The target was a lipoyl-binding domain-containing protein from Pseudomonadota.

Target sequence: MSEIRIPEDCWDDDSEGAISTWYFDDGDKVESGDVVCEVMNEKVSTEITAPASGLLKIAVPAETPVKKGAVIASVSS

Starting antibody Fv, numbered sequentially along each chain: VH: QVQLQQSGPRLVRPSQTLSLTCAISGDSKSTPGQAWSWIRQSPSRGLEWLGRTQYRREWKNDYAVSVKSRITVNPDTSRNQFTLQLNSVTPEDTALYYCARRKGRSRSSGFAYWGQGTLVTVSS VL: QSALTQPASVSGSPGQSITISCTGTSSDIGSDDYVSWYQQHPDKAPKVLLYDVSKRPSGVSSRFSGSKSGNTASLTISGLQAEDQADYHCSSYTDDNIYVFGGGTKLTVL

Predicted structure:
């Protein structure tokens, strides 16, 4: 099982952001390197990729406040 | 419930551009990550996937190698439609054309939604 | 020529089981489990029977099952019924990020 996190360097301050959209549904099969969602704060929008291939389990729905470093999903084989 | 309704001409002259439209209803919004495809069928080739347009942060297109130099698939979100343009057609492009959508947003989910099909004849 | 090879026709009697093969290259089918199967009756659009080799969408009979070994996927129809008479197509999502289809198999129920 591989965790998907918002990178600690995703934006410069300690503000919260949100997942603006998921590009897959919970339980979808993904491959390593797939763009699975977009995260953003007021100024920065970043694509988040799957770290491994397997089944995506979404932990944080879109438009929910999140901090840098948060686990937002996992991939299990 | 997703429904796909096709329109476009059924007879096209060689060397012209084949243009077809697929109108989307039901789950009609541009769903992030969803892909919209064109697939054709002929007695000589069977089913043949031609290409797709897919929205993430922007629309991205992917095409079968056999038609890549001649094909464009365009979204039209204002009309909730997407189109096929196939340039420089020959009689070998005569086929039954379908628009199709995958069941889900994963590449593995199979094509669950199909238009009614449009038989296009390329003939002089 | 189709990228995936299927037998042109198969036949069976009601109540029997039949299997349709679908073979391609490692790049087209063998390296991943992205195989789908479609049933197509005359003058109808294809209907998805299986995806991810063996998964059935809601509403598809458990008489339809799938497997894959190496570069060959198989569709098995058990308890053959008259309405199973149709064309069957396999497809795969390839390493080149495109879809390919088999040439199709005509199933005759005797």
């Amino acid at each position: 099982m591989s965790e998907i996190r918002i990178p600690e360097d995703c934006w410069d301050d300690d503000s919260e952001g949100a997942i603006s959209t998921w590009y897959f549904d919970d339980g979808d099969k993904v491959e390593s390197g797939d763009v699975v969602c977009e995260v953003m704060n007021e100024k920065v929008s970043t694509e988040i990729t799957a770290p491994a291939s397997g089944l995506l389990k979404i932990a944080v729905p879109a438009e929910t406040p999140v901090k840098k470093g948060a686990v937002i999903a996992s991939v299990s084989s | 419930q997703v429904q796909l309704q096709q329109s476009g001409p059924r007879l096209v002259r060689p060397s012209q551009t084949l243009s077809l439209t697929c109108a989307i209803s039901g789950d009609s919004k541009s769903t992030p990550g969803q892909a919209w495809s064109w697939i054709r069928q002929s007695p000589s080739r069977g089913l043949e996937w031609l290409g797709r347009t897919q929205y993430r942060r922007e629309w991205k297109n992917d095409y079968a190698v056999s038609v890549k130099s001649r094909i464009t698939v365009n979204p039209d979100t204002s009309r909730n439609q997407f189109t096929l343009q196939l340039n420089s057609v020959t009689p070998e492009d005569t086929a039954l054309y379908y628009c199709a959508r995958r069941k889900g947003r994963s590449r593995s989910s199979g094509f669950a939604y199909w238009g009614q099909g449009t038989l296009v004849t390329v003939s002089s | 020529q189709s990228a995936l090879t299927q037998p042109a026709s198969v036949s069976g009697s009601p109540g029997q089981s039949i299997t349709i093969s679908c073979t391609g290259t490692s790049s087209d089918i063998g390296s991943d489990d992205y195989v789908s199967w479609y049933q197509q009756h005359p003058d109808k659009a294809p209907k998805v029977l299986l995806y991810d080799v063996s998964k059935r969408p809601s509403g598809v009979s458990s008489r339809f099952s799938g497997s894959k070994s190496g570069n060959t996927a198989s569709l098995t129809i058990s308890g053959l019924q008259a309405e199973d008479q149709a064309d069957y197509h396999c497809s795969s999502y390839t390493d080149d990020n495109i879809y390919v289809f088999g040439g199709g198999t005509k199933l005759t129920v005797l």

All structures and binding outcomes here were predicted computationally, not measured.

## Design 1: light Asp32→Asn

Grafting light Asp32→Asn onto the starting design loosened its predicted grip on the target. Light Asp32, in CDR-L1, had sat near the like charge of target Glu31. Asparagine removed that charge, but the variant could not be placed reliably, so no contacts explained the loss. Neutralizing this position was apparently not enough, and the starting design remained the current lead.

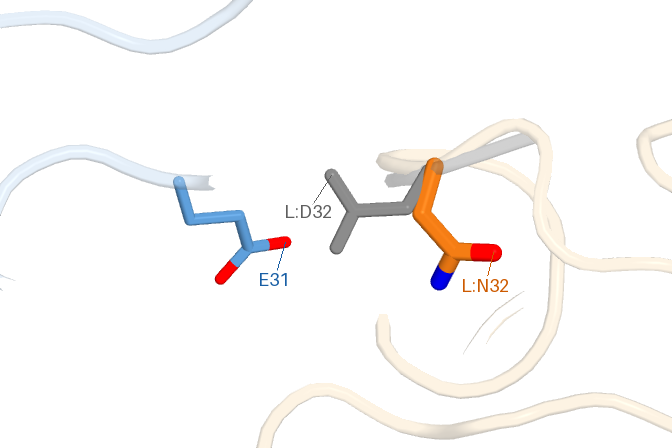
Light Asp32→Asn overlaid on the earlier pose near target Glu31, with the old side chain gray, the new one orange and the target blue. Each close-up shows one of several predicted models, with close polar atoms joined by dashes; the text counts only contacts that most of the models share.

## Design 2: light Lys55→Arg + light Ile98→Thr

The affinity of the light Lys55→Arg + light Ile98→Thr variant was estimated to be higher than that of the current lead. In CDR-L2, light Lys55 had made no lasting contact, whereas arginine hydrogen-bonded to the backbone of target Gly27 and rested against target Leu55. Elsewhere, heavy Arg105 gained packing against target Asp25, and heavy Arg105 and Ser106 gained backbone hydrogen bonds to target Asp28.

Light position 98, in CDR-L3, had no stable contact before or after. Arginine's broad hydrogen-bonding head was therefore the likelier cause, although neither mutation was tested alone. Both were carried forward.

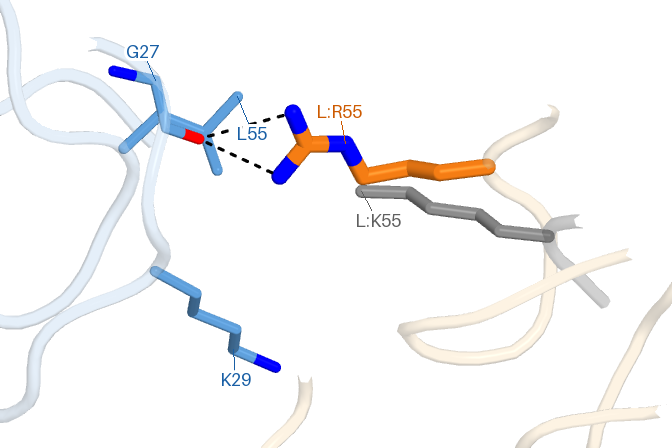
Light Lys55→Arg with target Gly27, Lys29 and Leu55.

## Design 3: heavy Lys29→Val

The heavy Lys29→Val variant looked like a better binder than the current lead in the predictions. Neither residue at this CDR-H1 position engaged the target consistently, so the contacts did not explain the gain. An effect on loop shape was one possibility. The mutation was kept in the current lead.

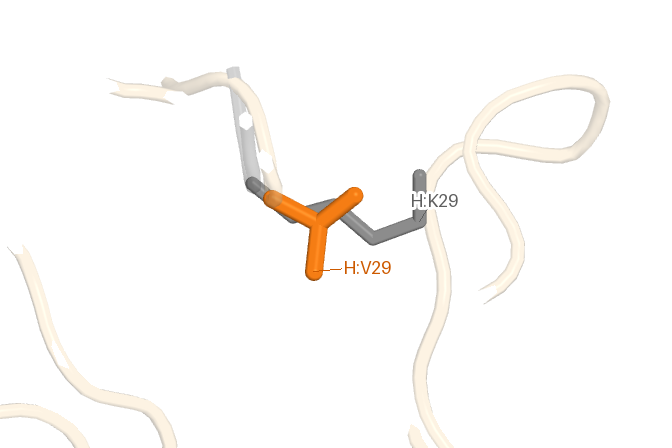
Heavy Lys29→Val, with no target residue near enough to draw.

## Design 4: heavy Arg56→Leu

In terms of predicted binding, heavy Arg56→Leu was a large step backward. This CDR-H2 arginine had lain against target Tyr23 and hydrogen-bonded to the backbone of target Val35. Leucine preserved the packing, but its side chain could not donate a hydrogen bond. This suggested that hydrophobic contact alone was insufficient here, and the mutation was dropped.

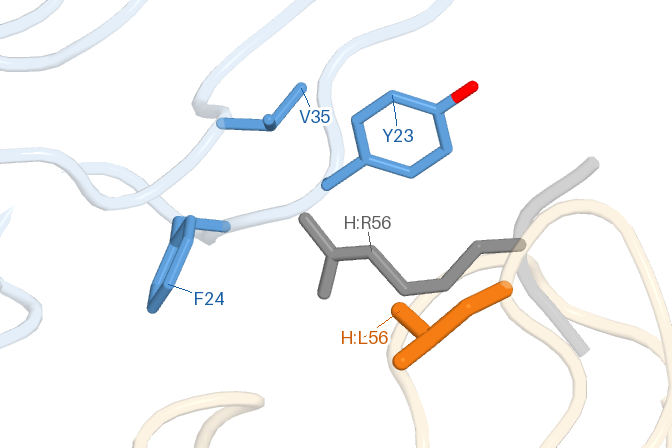
Heavy Arg56→Leu with target Tyr23, Phe24 and Val35.

## Design 5: heavy Gly33→Trp + light Arg55→Lys

Adding heavy Gly33→Trp + light Arg55→Lys to the current lead greatly weakened its modelled grip. Heavy Gly33, in CDR-H1, had only grazed target Tyr23, while light Arg55 had reached target Gly27 and Leu55. No dependable complex emerged. Crowding by tryptophan, loss of the arginine contacts or both could have been responsible, and neither mutation was kept.

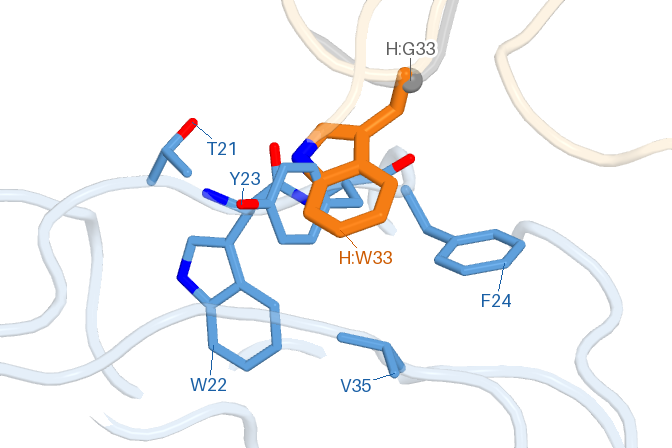
Heavy Gly33→Trp overlaid on the earlier pose near target Trp22, Tyr23 and Val35.

## Design 6: light Asp32→Gly + light Arg55→Lys

With light Asp32→Gly + light Arg55→Lys, estimated affinity fell far below that of the current lead. Glycine removed the negative charge near target Glu31 but offered nothing to pair with it. Lysine had earlier lacked the arginine's bond to target Gly27 and probably lacked it again, although the binding geometry was uncertain. The pair was discarded.

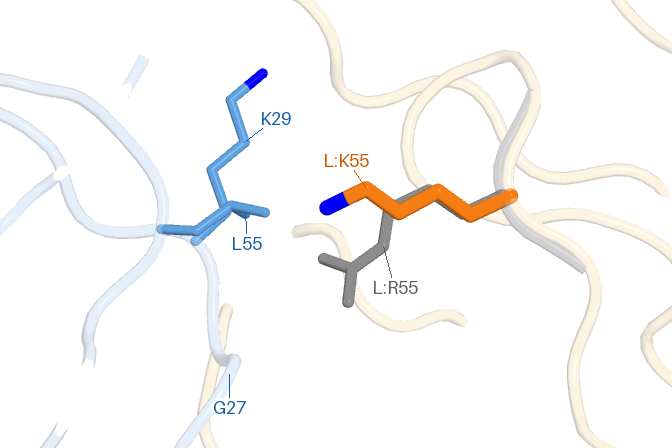
Light Arg55→Lys overlaid on the earlier pose near target Gly27, Lys29 and Leu55.

## Design 7: heavy Gly33→Val + heavy Arg57→Trp

As modelled, heavy Gly33→Val + heavy Arg57→Trp looked like a much worse binder than the current lead. Heavy Arg57, in CDR-H2, had formed salt bridges with target Glu38 and Glu47, which neutral tryptophan could not replace. Valine also added a branched side chain beside target Tyr23. Without a trustworthy pose, either change remained a plausible cause, and both were set aside.

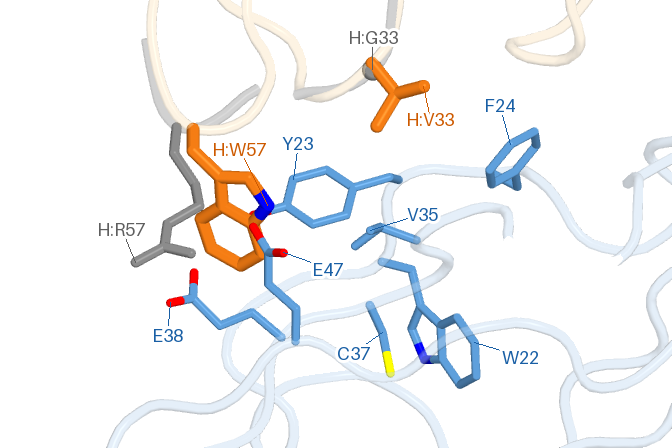
Heavy Gly33→Val + heavy Arg57→Trp overlaid on the earlier pose near target Tyr23, Glu38 and Glu47.

## Design 8: heavy Arg105→His + light Asp52→Ser

For computed binding, heavy Arg105→His + light Asp52→Ser was a major setback. Heavy Arg105, in CDR-H3, had stretched along target Tyr23, Phe24 and Asp25, hydrogen-bonding to the backbone of target Trp22 and Phe24 and pairing with the charge of Asp25. Light Asp52, in CDR-L2, had leaned on target Lys29.

The variant's placement was unresolved. Histidine, shorter and mostly neutral, seemed unlikely to sustain the arginine's network, though the serine may also have contributed. The current lead stood.

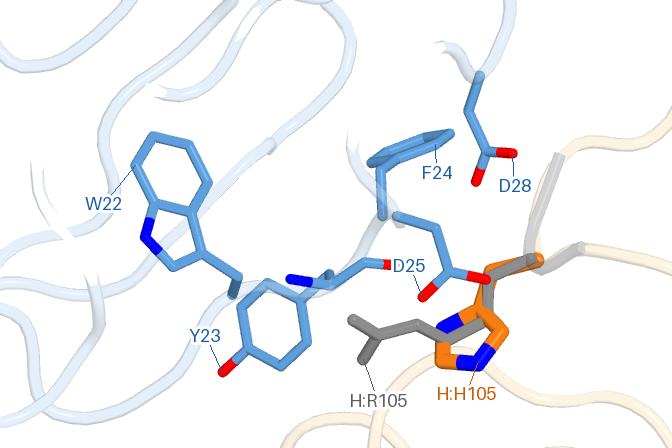
Heavy Arg105→His overlaid on the earlier pose near target Trp22, Phe24 and Asp25.

## Design 9: heavy Pro32→Val + heavy Arg56→Tyr

Grafting heavy Pro32→Val + heavy Arg56→Tyr onto the current lead sharply loosened its predicted hold. Heavy Pro32, in CDR-H1, and heavy Arg56 had both pressed against target Tyr23. The new contacts could not be assigned with confidence. Valine may have relaxed the loop, and tyrosine may have missed the bond to target Val35. Neither was retained.

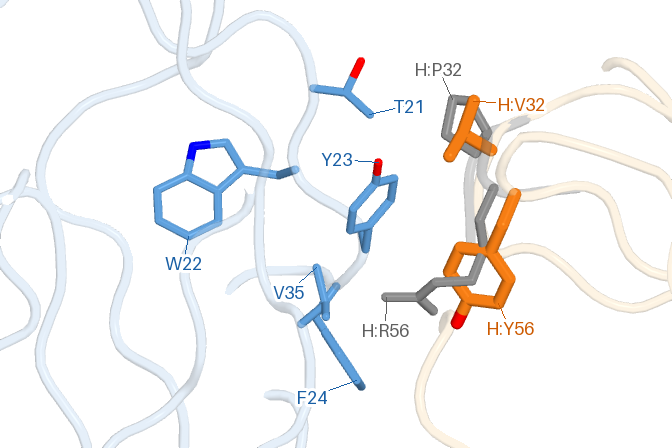
Heavy Pro32→Val + heavy Arg56→Tyr with target Thr21, Tyr23 and Val35.

## Design 10: heavy Pro32→Phe

The heavy Pro32→Phe variant's affinity was estimated to be far lower than that of the current lead. Proline had set its compact ring against target Tyr23, whereas phenylalanine gave no reliable binding mode. As in the design carrying valine here, losing proline's shape or backbone restraint may have mattered. Proline stayed.

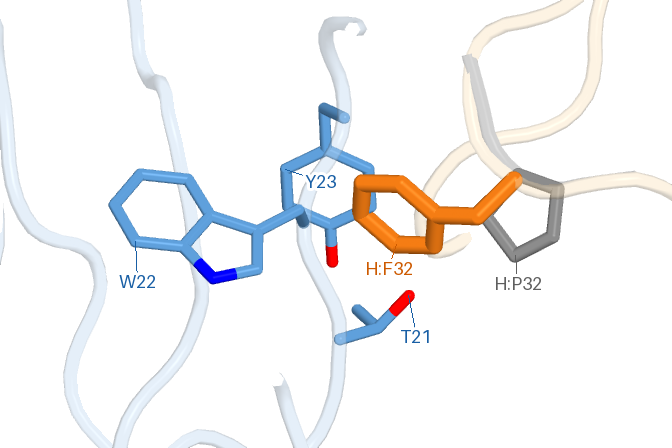
Heavy Pro32→Phe overlaid on the earlier pose near target Thr21, Trp22 and Tyr23.

## Design 11: heavy Gly33→Tyr

The heavy Gly33→Tyr variant was predicted to be a far poorer binder than the current lead. Glycine's glancing contact with target Tyr23 gave way to an uncertain pose. This single mutation suggested that the position had little room or needed glycine's backbone freedom, consistent with the tryptophan and valine designs. Glycine was retained.

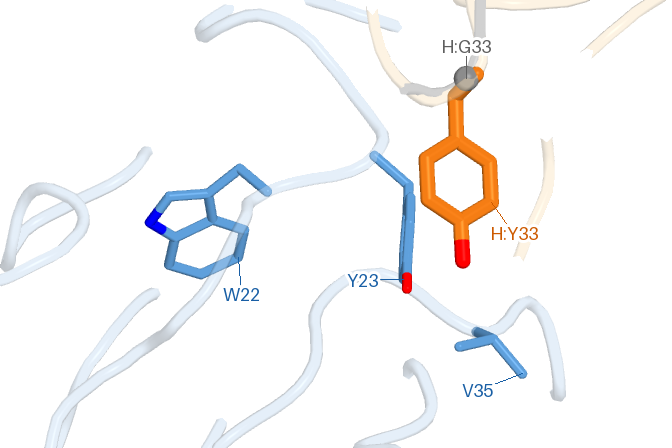
Heavy Gly33→Tyr overlaid on the earlier pose near target Trp22, Tyr23 and Val35.

## Design 12: heavy Arg105→Leu

In terms of modelled binding, heavy Arg105→Leu was a large loss relative to the current lead. Leucine still lay against target Tyr23, Phe24 and Asp25, but the Asp25 salt bridge and the hydrogen bonds to target Trp22, Phe24 and Asp28 disappeared. Heavy Pro32 gained contact with target Thr21, while light Arg55 lost contact with target Leu55. Since the local packing survived, arginine's polar interactions appeared to be its main contribution. Leucine was not adopted.

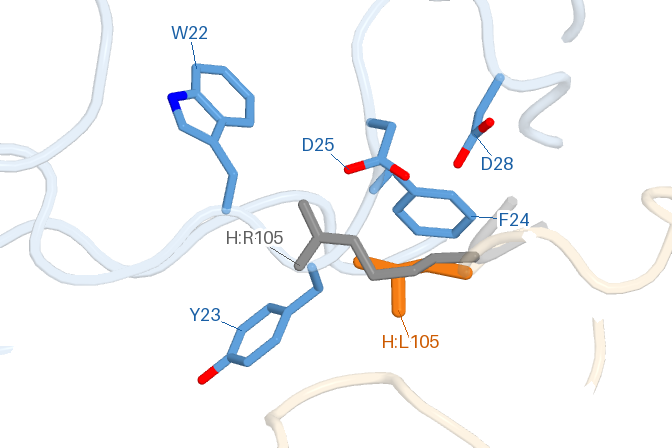
Heavy Arg105→Leu with target Trp22, Tyr23, Phe24, Asp25 and Asp28.

## Design 13: heavy Gly33→Phe + heavy Arg57→Gln

Introducing heavy Gly33→Phe + heavy Arg57→Gln greatly loosened the current lead's computed grip. Glutamine was polar but lacked the charge that had paired with target Glu38 and Glu47, and phenylalanine again put bulk near target Tyr23. No convincing complex was obtained, and the two effects could not be separated. Both mutations were dropped.

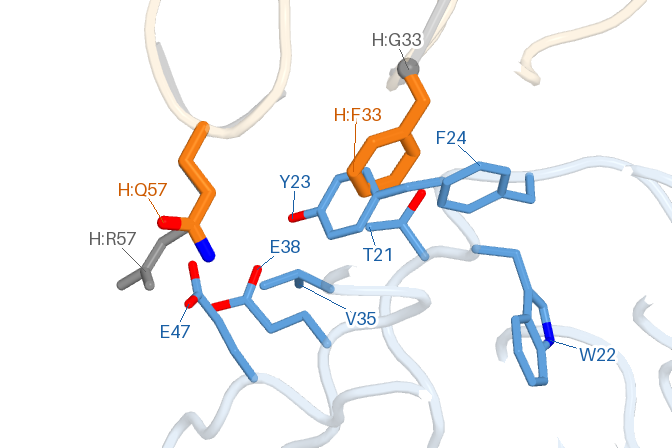
Heavy Gly33→Phe + heavy Arg57→Gln overlaid on the earlier pose near target Tyr23, Glu38 and Glu47.

## Design 14: heavy Gly104→Ala + heavy Ser106→Tyr

Estimated affinity for heavy Gly104→Ala + heavy Ser106→Tyr was much lower than for the current lead. In CDR-H3, heavy Gly104 had brushed target Asp25 and Asp28. Heavy Ser106 had nestled against target Phe24 and Asp28, with hydrogen bonds to Asp28 and the backbone of target Lys29. Larger residues may have disrupted this close fit, though the variant could not be positioned confidently. The current lead was unchanged.

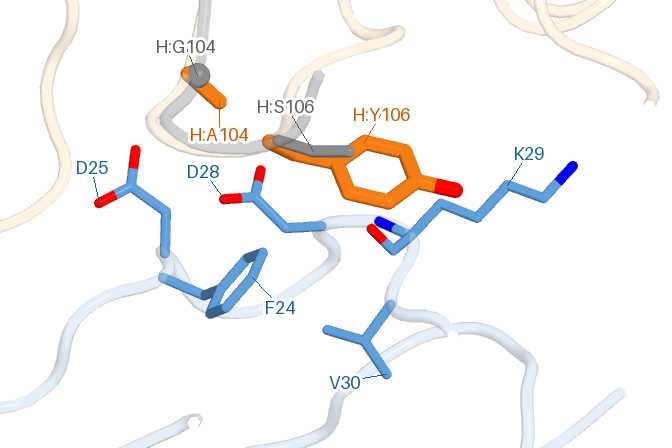
Heavy Gly104→Ala + heavy Ser106→Tyr overlaid on the earlier pose near target Phe24, Asp25, Asp28 and Lys29.

## Design 15: heavy Lys60→Ser + light Asp32→Arg

The heavy Lys60→Ser + light Asp32→Arg variant looked like a better binder than the current lead when modelled. Light Arg32 formed a salt bridge with target Glu31, where aspartate had presented a like charge. Heavy Arg107 gained packing against the same glutamate, while light Asp33 lost a backbone hydrogen bond to target Lys29.

Heavy position 60, in CDR-H2, made no persistent contact with either side chain. The new charge pair was thus the likelier explanation, and one that neither asparagine nor glycine could have supplied, but no design isolated it. Both mutations were kept.

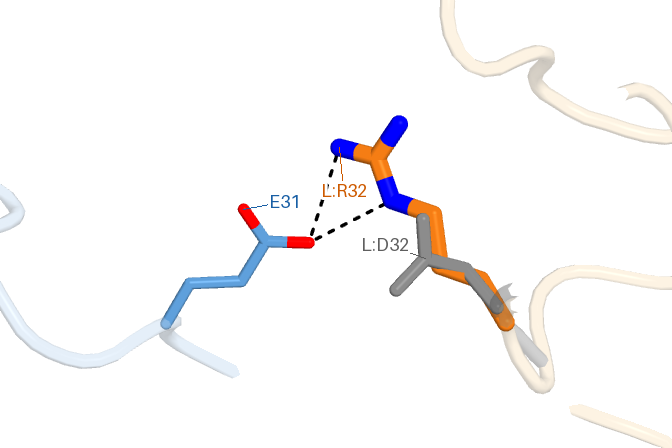
Light Asp32→Arg with target Glu31.

## Final design and target preferences

Design 15 was the best overall, with predicted binding far better than the start. It carried heavy Lys29→Val + heavy Lys60→Ser + light Asp32→Arg + light Lys55→Arg + light Ile98→Thr.

Final sequence: VH: QVQLQQSGPRLVRPSQTLSLTCAISGDSVSTPGQAWSWIRQSPSRGLEWLGRTQYRREWSNDYAVSVKSRITVNPDTSRNQFTLQLNSVTPEDTALYYCARRKGRSRSSGFAYWGQGTLVTVSS VL: QSALTQPASVSGSPGQSITISCTGTSSDIGSRDYVSWYQQHPDKAPKVLLYDVSRRPSGVSSRFSGSKSGNTASLTISGLQAEDQADYHCSSYTDDNTYVFGGGTKLTVL

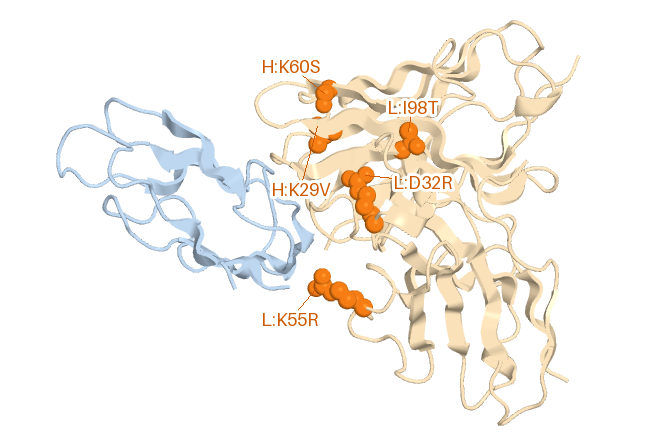
The final complex, with the target pale blue, the binder pale orange and side chains that differ from the start as orange spheres.

The predictions favored arginines that met the target's acidic side chains and exposed backbone. Heavy Arg105 did both, at target Asp25, Trp22 and Phe24. In the final complex, heavy Arg57 paired with target Glu47, light Arg32 with target Glu31, and heavy Arg107 with target Glu31 and Asp34. Heavy Arg56 and light Arg55 bonded to the target backbone at Val35 and Gly27, respectively. Light Tyr34 and Asp52 lay against target Lys29, with the tyrosine also bonding to target Glu31. Heavy Arg107 and light Tyr34 were never varied.

Between these anchors, the predictions favored compact residues: heavy Pro32 and Gly33 beside target Tyr23, and heavy Gly104 and Ser106, tested only together, beside target Asp28. They disfavored adding bulk at those positions, merely neutralizing light position 32, and trading an arginine's polar bonds for hydrophobic packing alone.